# Design review: a minibinder against bacterioferritin

The target is bacterioferritin.

Target sequence: MKGDAKVIEYLQEVLTAELTAINQYFLHAEMMENWGYERLAKITRKESIEEMVHAEKLLHRMLYLDASPNMSELFPLRIGQTVKEQIENDLAVEYDAVPRLNKAINAAVAAGDNGSRDLFESILKDEEHHVDYLEAQLHMIKEMGYENYLAQNMKEHE

Starting binder sequence: SAILEEFYLLFYQILKNLAKVKGKNVSEKEAQEAKARVKEIGLSGDTPESFYDIAKSVIREVLK

Predicted starting complex, target first:
């Protein structure tokens, strides 16, 4: 089926963002685990896997609309050197994703492409849930202090 | 399929980026061999979760 050119442009932009998030969250999860923050690493792994699921759905939608997906280009990675910086950089990725998805939804509505609208809306829900998680982490860091926050996220057993 | 091949390309990028973070040198040949190993093992798993865990295991072996 031939898709709307503007909708395809947004599908590609969102896909590029998802591929970027997959890499960044994978790297952060591995770094967190290496430092012994196993609880944070497990959650960050789950988020990277969720972005893989999003990327697969976007790819299938683009192929259905007779688009040619670009899977080899990423936005710049924002690799944090501390847990706090990693949380901040991951939140920045999500803050970029939310307005992008809202614009993509508006473009899908304008084109009468309810299939792409539904996909963008489902991804937006997942990204907003991730935003809530990351904001809560930064709030906890402020409330209990960074060292106490890190201690709560270490391995439970020696 | 084309989708699976693109996910294996993603593994290559992940390995090179993680090697840089850990201060380890991984040659182009080593990176391609690790990618091929993930692809071989991954043919028995077909979910993002199984791919993630296979990729993680191979990367840890390569970067030891």
């Amino acid at each position: 089926m031939k898709g709307d050119a503007k909708v395809i442009e947004y599908l590609q932009e969102v896909l590029t963002a998802e591929l970027t998030a997959i890499n960044q969250y994978f790297l952060h999860a591995e770094m967190m685990e290496n430092w012994g923050y196993e609880r944070l690493a497990k959650i960050t792994r789950k988020e990277s896997i969720e972005e893989m699921v999003h990327a697969e759905k976007l790819l299938h939608r683009m192929l259905y609309l007779d688009a040619s997906p670009n899977m080899s280009e990423l936005f710049p990675l924002r690799i944090g050197q501390t847990v706090k910086e990693q949380i901040e950089n991951d939140l920045a990725v999500e803050y970029d994703a939310v307005p992008r998805l809202n614009k993509a939804i508006n473009a899908a509505v304008a084109a009468g492409d309810n299939g792409s609208r539904d996909l963008f809306e489902s991804i937006l829900k997942d990204e907003e849930h991730h935003v809530d998680y990351l904001e809560a982490q930064l709030h906890m860091i402020k409330e209990m202090g960074y060292e106490n926050y890190l201690a709560q996220n270490m391995k439970e057993h020696e | 399929s084309a989708i699976l091949e693109e996910f294996y390309l993603l593994f290559y990028q992940i390995l090179k980026n993680l090697a840089k973070v850990k201060g380890k040198n991984v040659s182009e040949k080593e990176a391609q061999e690790a990618k091929a190993r993930v692809k071989e093992i991954g043919l028995s798993g077909d979910t993002p979760e199984s791919f993630y865990d296979i990729a993680k295991s191979v990367i840890r072996e390569v970067l030891k």

Every structure and outcome here reflects how a predictive model sees the interface, and none is a laboratory measurement.

## Round 1: E49R

Binder Glu49, on helix 3, forms a salt bridge with target Arg45 and rests against Ile49. Calculations indicate that E49R strongly disfavors complex formation. The variant has no reliable modelled pose, plausibly because the mutation turns attraction to target Arg45 into repulsion.

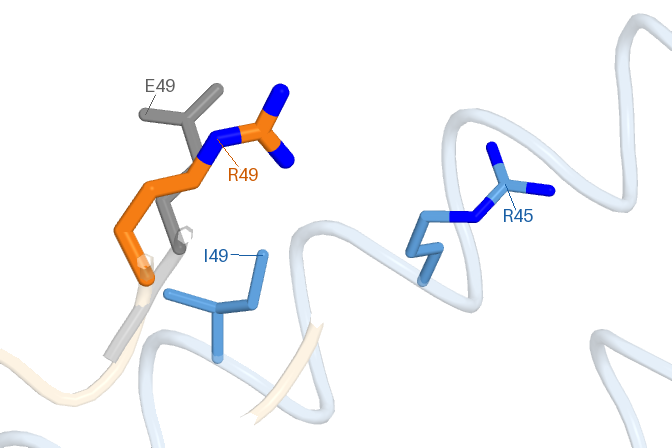
E49R, with the old side chain in gray, the new one in orange, and target Arg45 and Ile49 in blue. Dashes in these pictures mark polar contacts in a single prediction; the discussion ignores those that don't recur across predictions.

## Round 2: Y52D

Binder Tyr52, also on helix 3, lies against target Phe26, Arg45, Ser48, Ile49 and Met52. The Y52D mutant is expected to bind far less avidly than the starting design. The model cannot place it with confidence. A short, charged aspartate probably leaves this largely nonpolar patch uncovered.

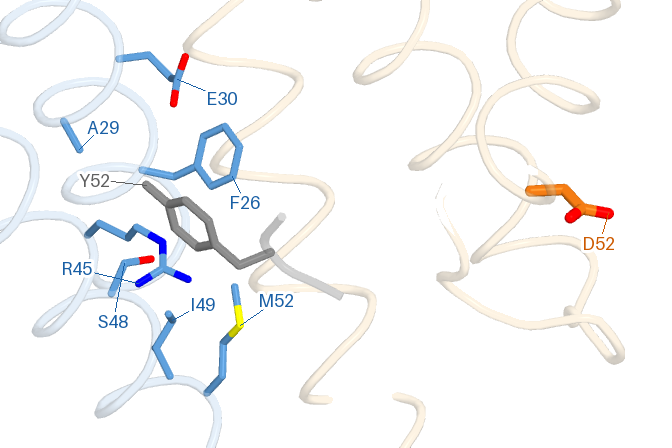
Y52D laid onto the earlier design's pose, among target residues including Phe26, Arg45, Ile49 and Met52.

## Round 3: V21F

On helix 1, binder Val21 touches target Met31. From what the model says, V21F likely has little effect on binding. The ring keeps that contact and reaches target Asn34 and Trp35, so there appears to be room here but little reward for filling it. The binder keeps Val21.

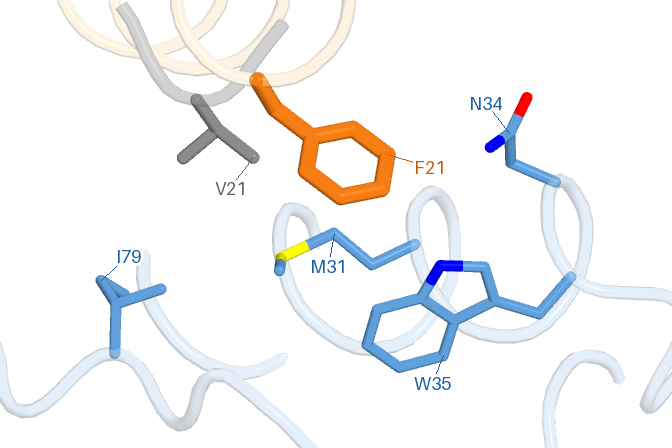
V21F beside target Met31, Asn34, Trp35 and Ile79.

## Round 4: I3L

Binder Ile3, early in helix 1, sits against target Glu56 and Leu59. I3L leaves the design a roughly equal binder in prediction and is not kept. Leucine touches only target Glu56, which suggests that the Leu59 contact contributes little.

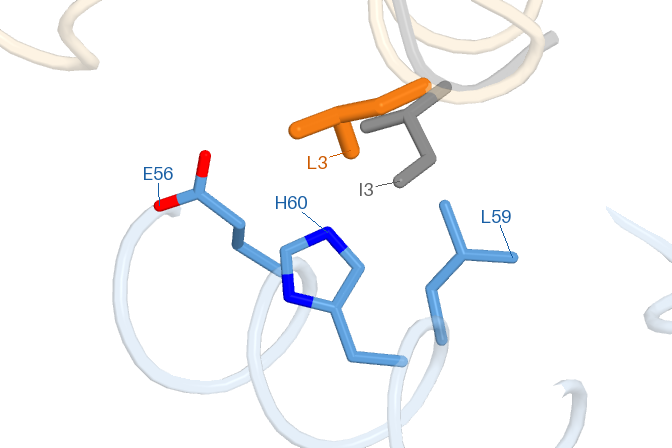
I3L near target Glu56, Leu59 and His60.

## Round 5: Q13Y

Binder Gln13, on helix 1, only grazes target Asn23, Ser72 and Leu74. Predicted affinity for the Q13Y variant goes down. The tyrosine meets target Leu77, and binder Ala55 gains contact with target Phe26. These added contacts do not explain the decline.

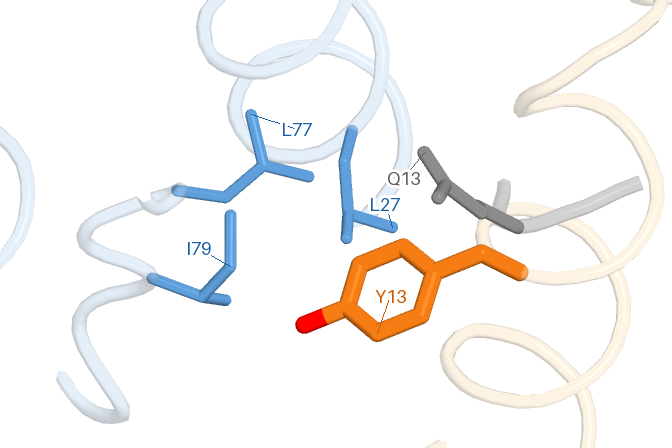
Q13Y with the old binder laid onto the new pose, near target Leu27, Leu77 and Ile79.

## Round 6: P48I

Binder Pro48, near the start of helix 3, nestles against target Met52 and Val53. Checked in silico, P48I looks like a large downgrade. No dependable pose emerges. Proline's compact, rigid ring may fit this spot, or shape the start of the helix, in a way that isoleucine cannot.

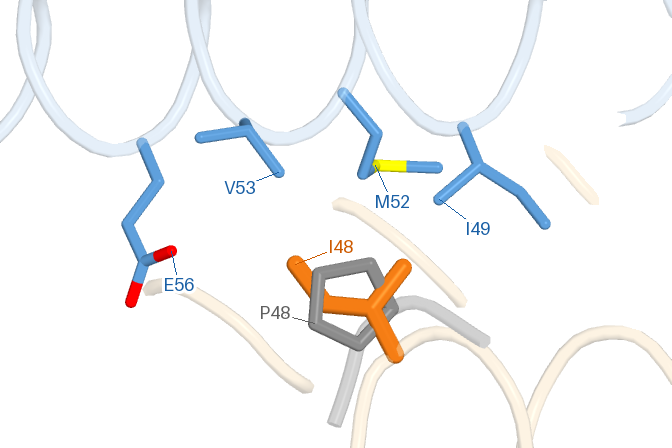
P48I beside target Ile49, Met52, Val53 and Glu56.

## Round 7: Y52W

Y52W enlarges the binder ring that covers target Phe26, Arg45, Ser48, Ile49 and Met52. Calculations indicate that it disfavors complex formation. Tryptophan covers much the same patch and hydrogen-bonds to target Ser48, but binder Lys56 loses its salt bridge to target Glu30. The larger ring may disturb its neighbors.

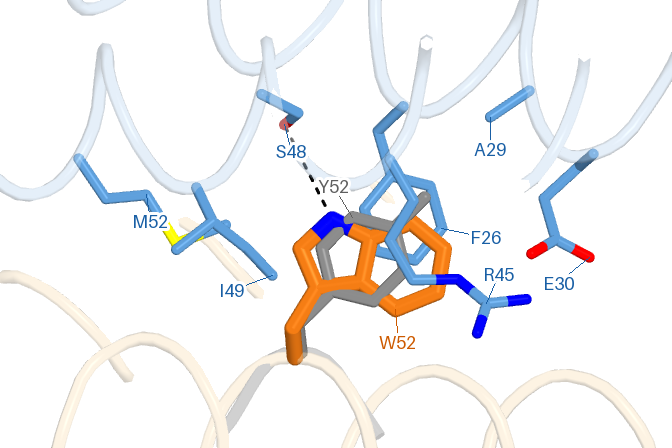
Y52W among target residues including Phe26, Glu30, Ser48 and Met52.

## Round 8: N17K

Binder Asn17, on helix 1, contacts target Leu27. The N17K mutant is expected to bind about as well as the best design so far, and is set aside. Lysine keeps the contact, while binder Phe7 gains packing against target Leu19 and Ala55 and a backbone hydrogen bond to Asn23. Losses may offset this: binder Val21 leaves target Met31, and binder Lys56 and Arg60 lose their salt bridges to target Glu30.

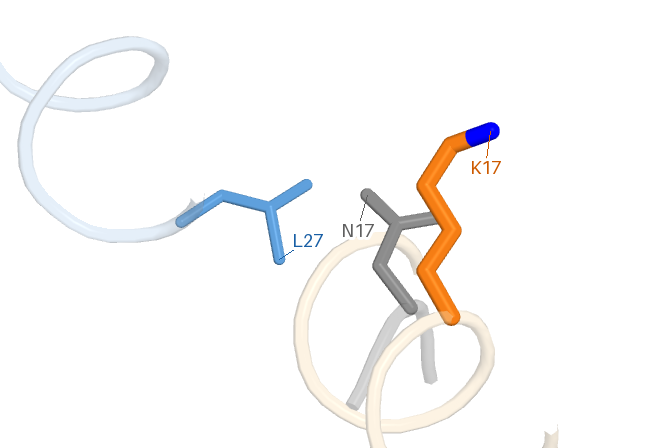
N17K beside target Leu27, with the old binder laid onto the new pose.

## Round 9: Y52L

Y52L puts an aliphatic side chain where binder Tyr52 spans target Phe26, Arg45, Ser48, Ile49 and Met52. According to the model, it likely diminishes binding greatly. The variant finds no convincing pose. Taken with aspartate and tryptophan, this suggests that the site needs an aromatic ring, preferably of tyrosine's size.

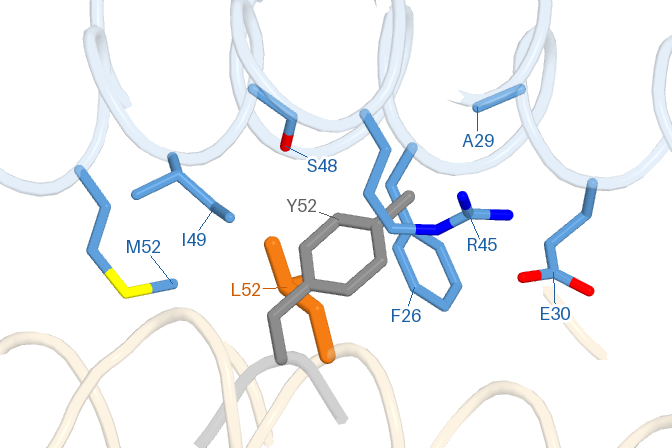
Y52L among target residues including Phe26, Arg45, Ile49 and Met52.

## Round 10: L18M

Binder Leu18, on helix 1, leans on target Leu27 and Glu30. L18M makes the design a stronger predicted binder and is carried forward. Methionine keeps both contacts. Elsewhere, binder Glu6 meets target Leu59, binder Asn17 hydrogen-bonds to target Asn23, and binder Ala55 reaches target Phe26. The flexible, unbranched side chain may let both helices settle more closely.

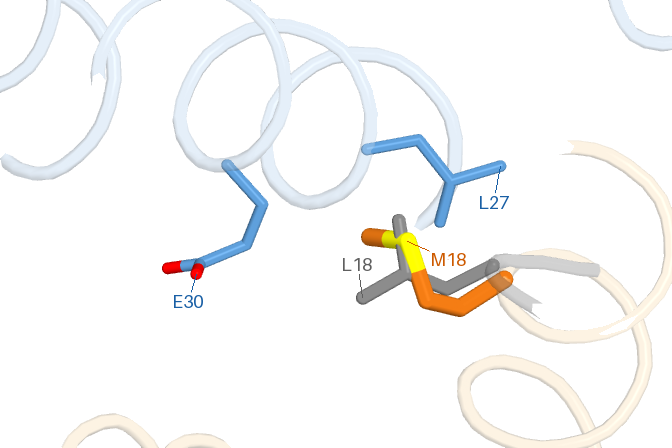
L18M against target Leu27 and Glu30.

## Round 11: P48D

In the L18M design, binder Pro48 still contacts target Met52 and Val53. Predicted affinity for the P48D variant drops sharply. Aspartate only brushes target Ile49 and Val53, and binder Phe7 loses contact with target Glu56. A carboxylate is probably a poor match for this nonpolar surface.

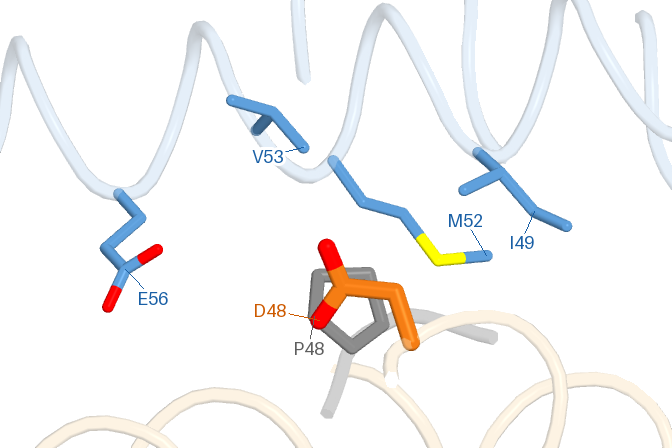
P48D near target Ile49, Met52, Val53 and Glu56.

## Round 12: P48I

Isoleucine again replaces binder Pro48 against target Met52 and Val53, now with L18M present. In silico, P48I looks like a downgrade from the best design so far. This time it retains both contacts and adds target Glu56, while binder Tyr52 loses target Ser48. Nonpolar contact alone does not seem to replace proline's shape.

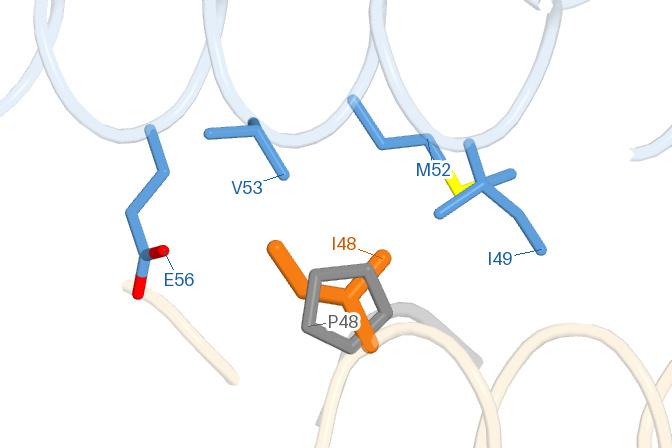
P48I with target Ile49, Met52, Val53 and Glu56.

## Round 13: R60A

Binder Arg60, late in helix 3, forms salt bridges with target Glu30 and Glu33. Calculations indicate that R60A is roughly neutral toward complex formation, and it is not adopted. Alanine makes no lasting contact. Binder Tyr52 gains packing and a hydrogen bond with target Glu30, while binder Phe7 leaves target Glu56. The arginine's bridges appear dispensable, perhaps because water screens them.

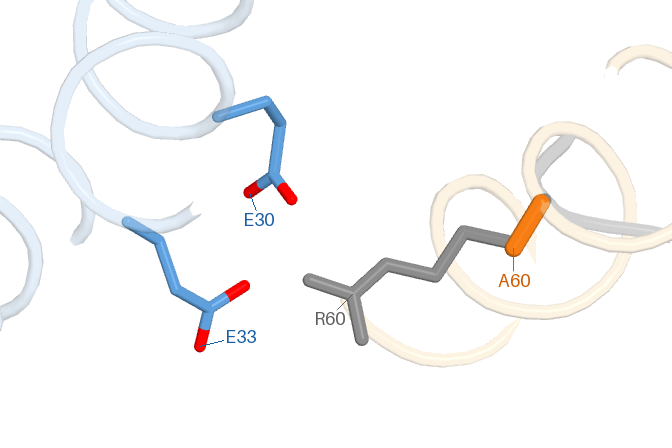
R60A opposite target Glu30 and Glu33.

## Round 14: K56H

Binder Lys56, on helix 3, lies along target Glu30 and pairs with the charges of both Glu30 and Glu33. The K56H mutant is expected to bind less avidly than the best design so far. Histidine hydrogen-bonds to both glutamates, and binder Phe7 loses target Glu56. A shorter, mostly neutral side chain probably cannot match lysine's attraction to this acidic pair.

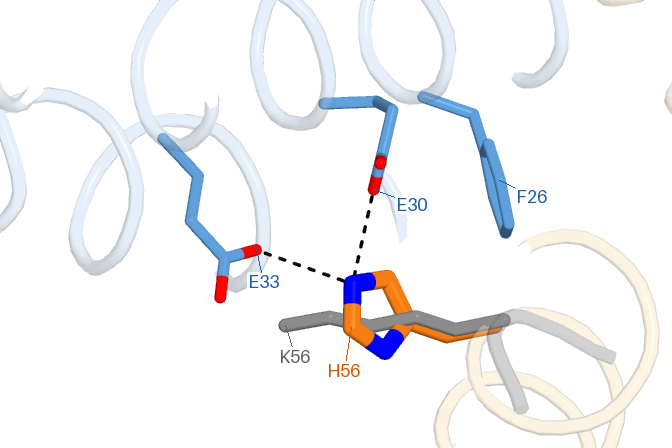
K56H beside target Phe26, Glu30 and Glu33.

## Round 15: F7Y

Binder Phe7, on helix 1, rests on target Glu56. From what the model says, F7Y likely enhances binding, and it joins L18M. Tyrosine hydrogen-bonds to that glutamate, presumably through its added hydroxyl. This seems to outweigh the contacts lost between binder Gln13 and target Leu74 and between binder Pro48 and target Val53.

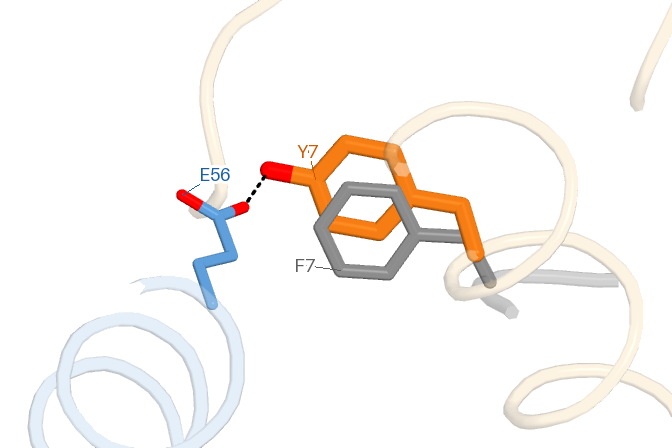
F7Y next to target Glu56.

## Round 16: T47I

Binder Thr47, on helix 3, has no consistent contact with the target. T47I leaves the design a far stronger predicted binder and is kept alongside L18M and F7Y. Isoleucine itself only skims target Glu56.

Elsewhere, binder Gln13 regains target Leu74, binder Val21 regains target Met31, and binder Glu49 renews its salt bridge with target Arg45. Binder Leu10 and Tyr52 lose target Met52, and binder Ile59 loses target Phe26. The binder may sit differently, but the contacts do not explain so large a gain.

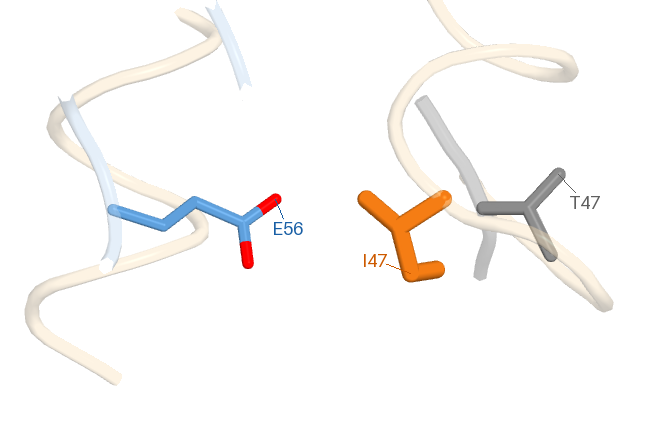
T47I near target Glu56.

## Round 17: I14T

Binder Ile14, midway along helix 1, presses against target Asn23 and Phe26 and makes a backbone hydrogen bond to that asparagine. Predicted affinity for the I14T variant falls steeply. The model offers no trustworthy pose. Smaller, polar threonine probably removes hydrophobic packing at the center of the interface.

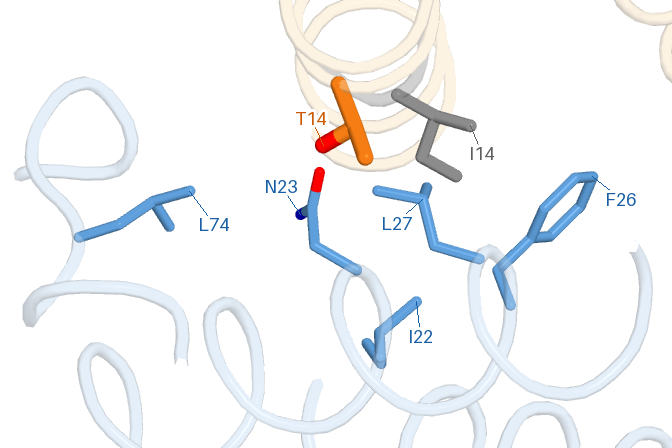
I14T laid onto the earlier design's pose, with target Ile22, Asn23, Phe26, Leu27 and Leu74.

## Round 18: R60H

In the best design so far, binder Arg60 forms a salt bridge with target Glu33. Checked in silico, R60H looks like a wash, so arginine stays. Histidine holds no stable contact, while binder Leu9 picks up target Ser72. As with alanine, the position seems to contribute little.

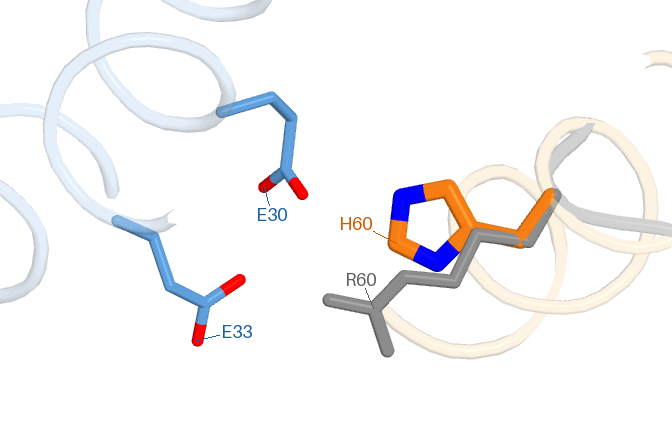
R60H opposite target Glu30 and Glu33.

## The best design

The best design overall combines F7Y, L18M and T47I. It has a confidently modelled interface and is predicted to bind far better than the start.

Final binder sequence: SAILEEYYLLFYQILKNMAKVKGKNVSEKEAQEAKARVKEIGLSGDIPESFYDIAKSVIREVLK

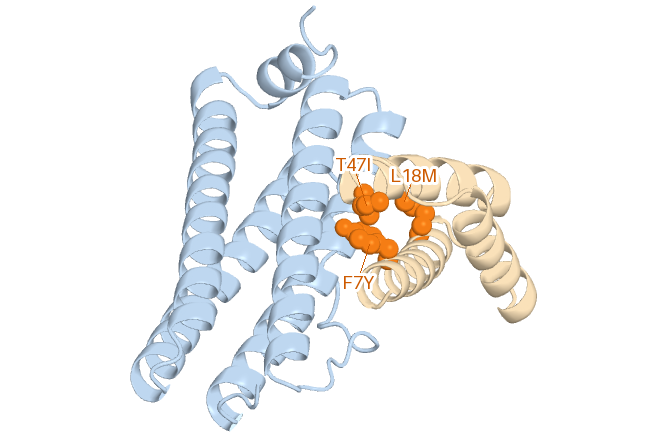
The final complex, with the target in pale blue, the binder in pale orange, and the F7Y, L18M and T47I side chains as orange spheres.

## What this target wants from a binder

The predictions favor a nonpolar core around target Phe26, with binder Ile14 on helix 1 and Tyr52 on helix 3, and compact binder Pro48 against target Met52 and Val53. Complementary charges flank this core: binder Glu49 faces target Arg45, and binder Lys56 faces target Glu30 and Glu33. The predictions also favor flexible methionine at binder position 18, a tyrosine at 7 that hydrogen-bonds to target Glu56, and isoleucine at 47, whose large benefit may be indirect. Binder positions 3, 17, 21 and 60 tolerate the mutations tried without gaining from them.

On the binder, the predictions argue against reversing the charge at 49, trading Lys56 for histidine, putting a small polar residue at 14 or tyrosine at 13, and replacing Pro48 or Tyr52, even with another hydrophobic residue.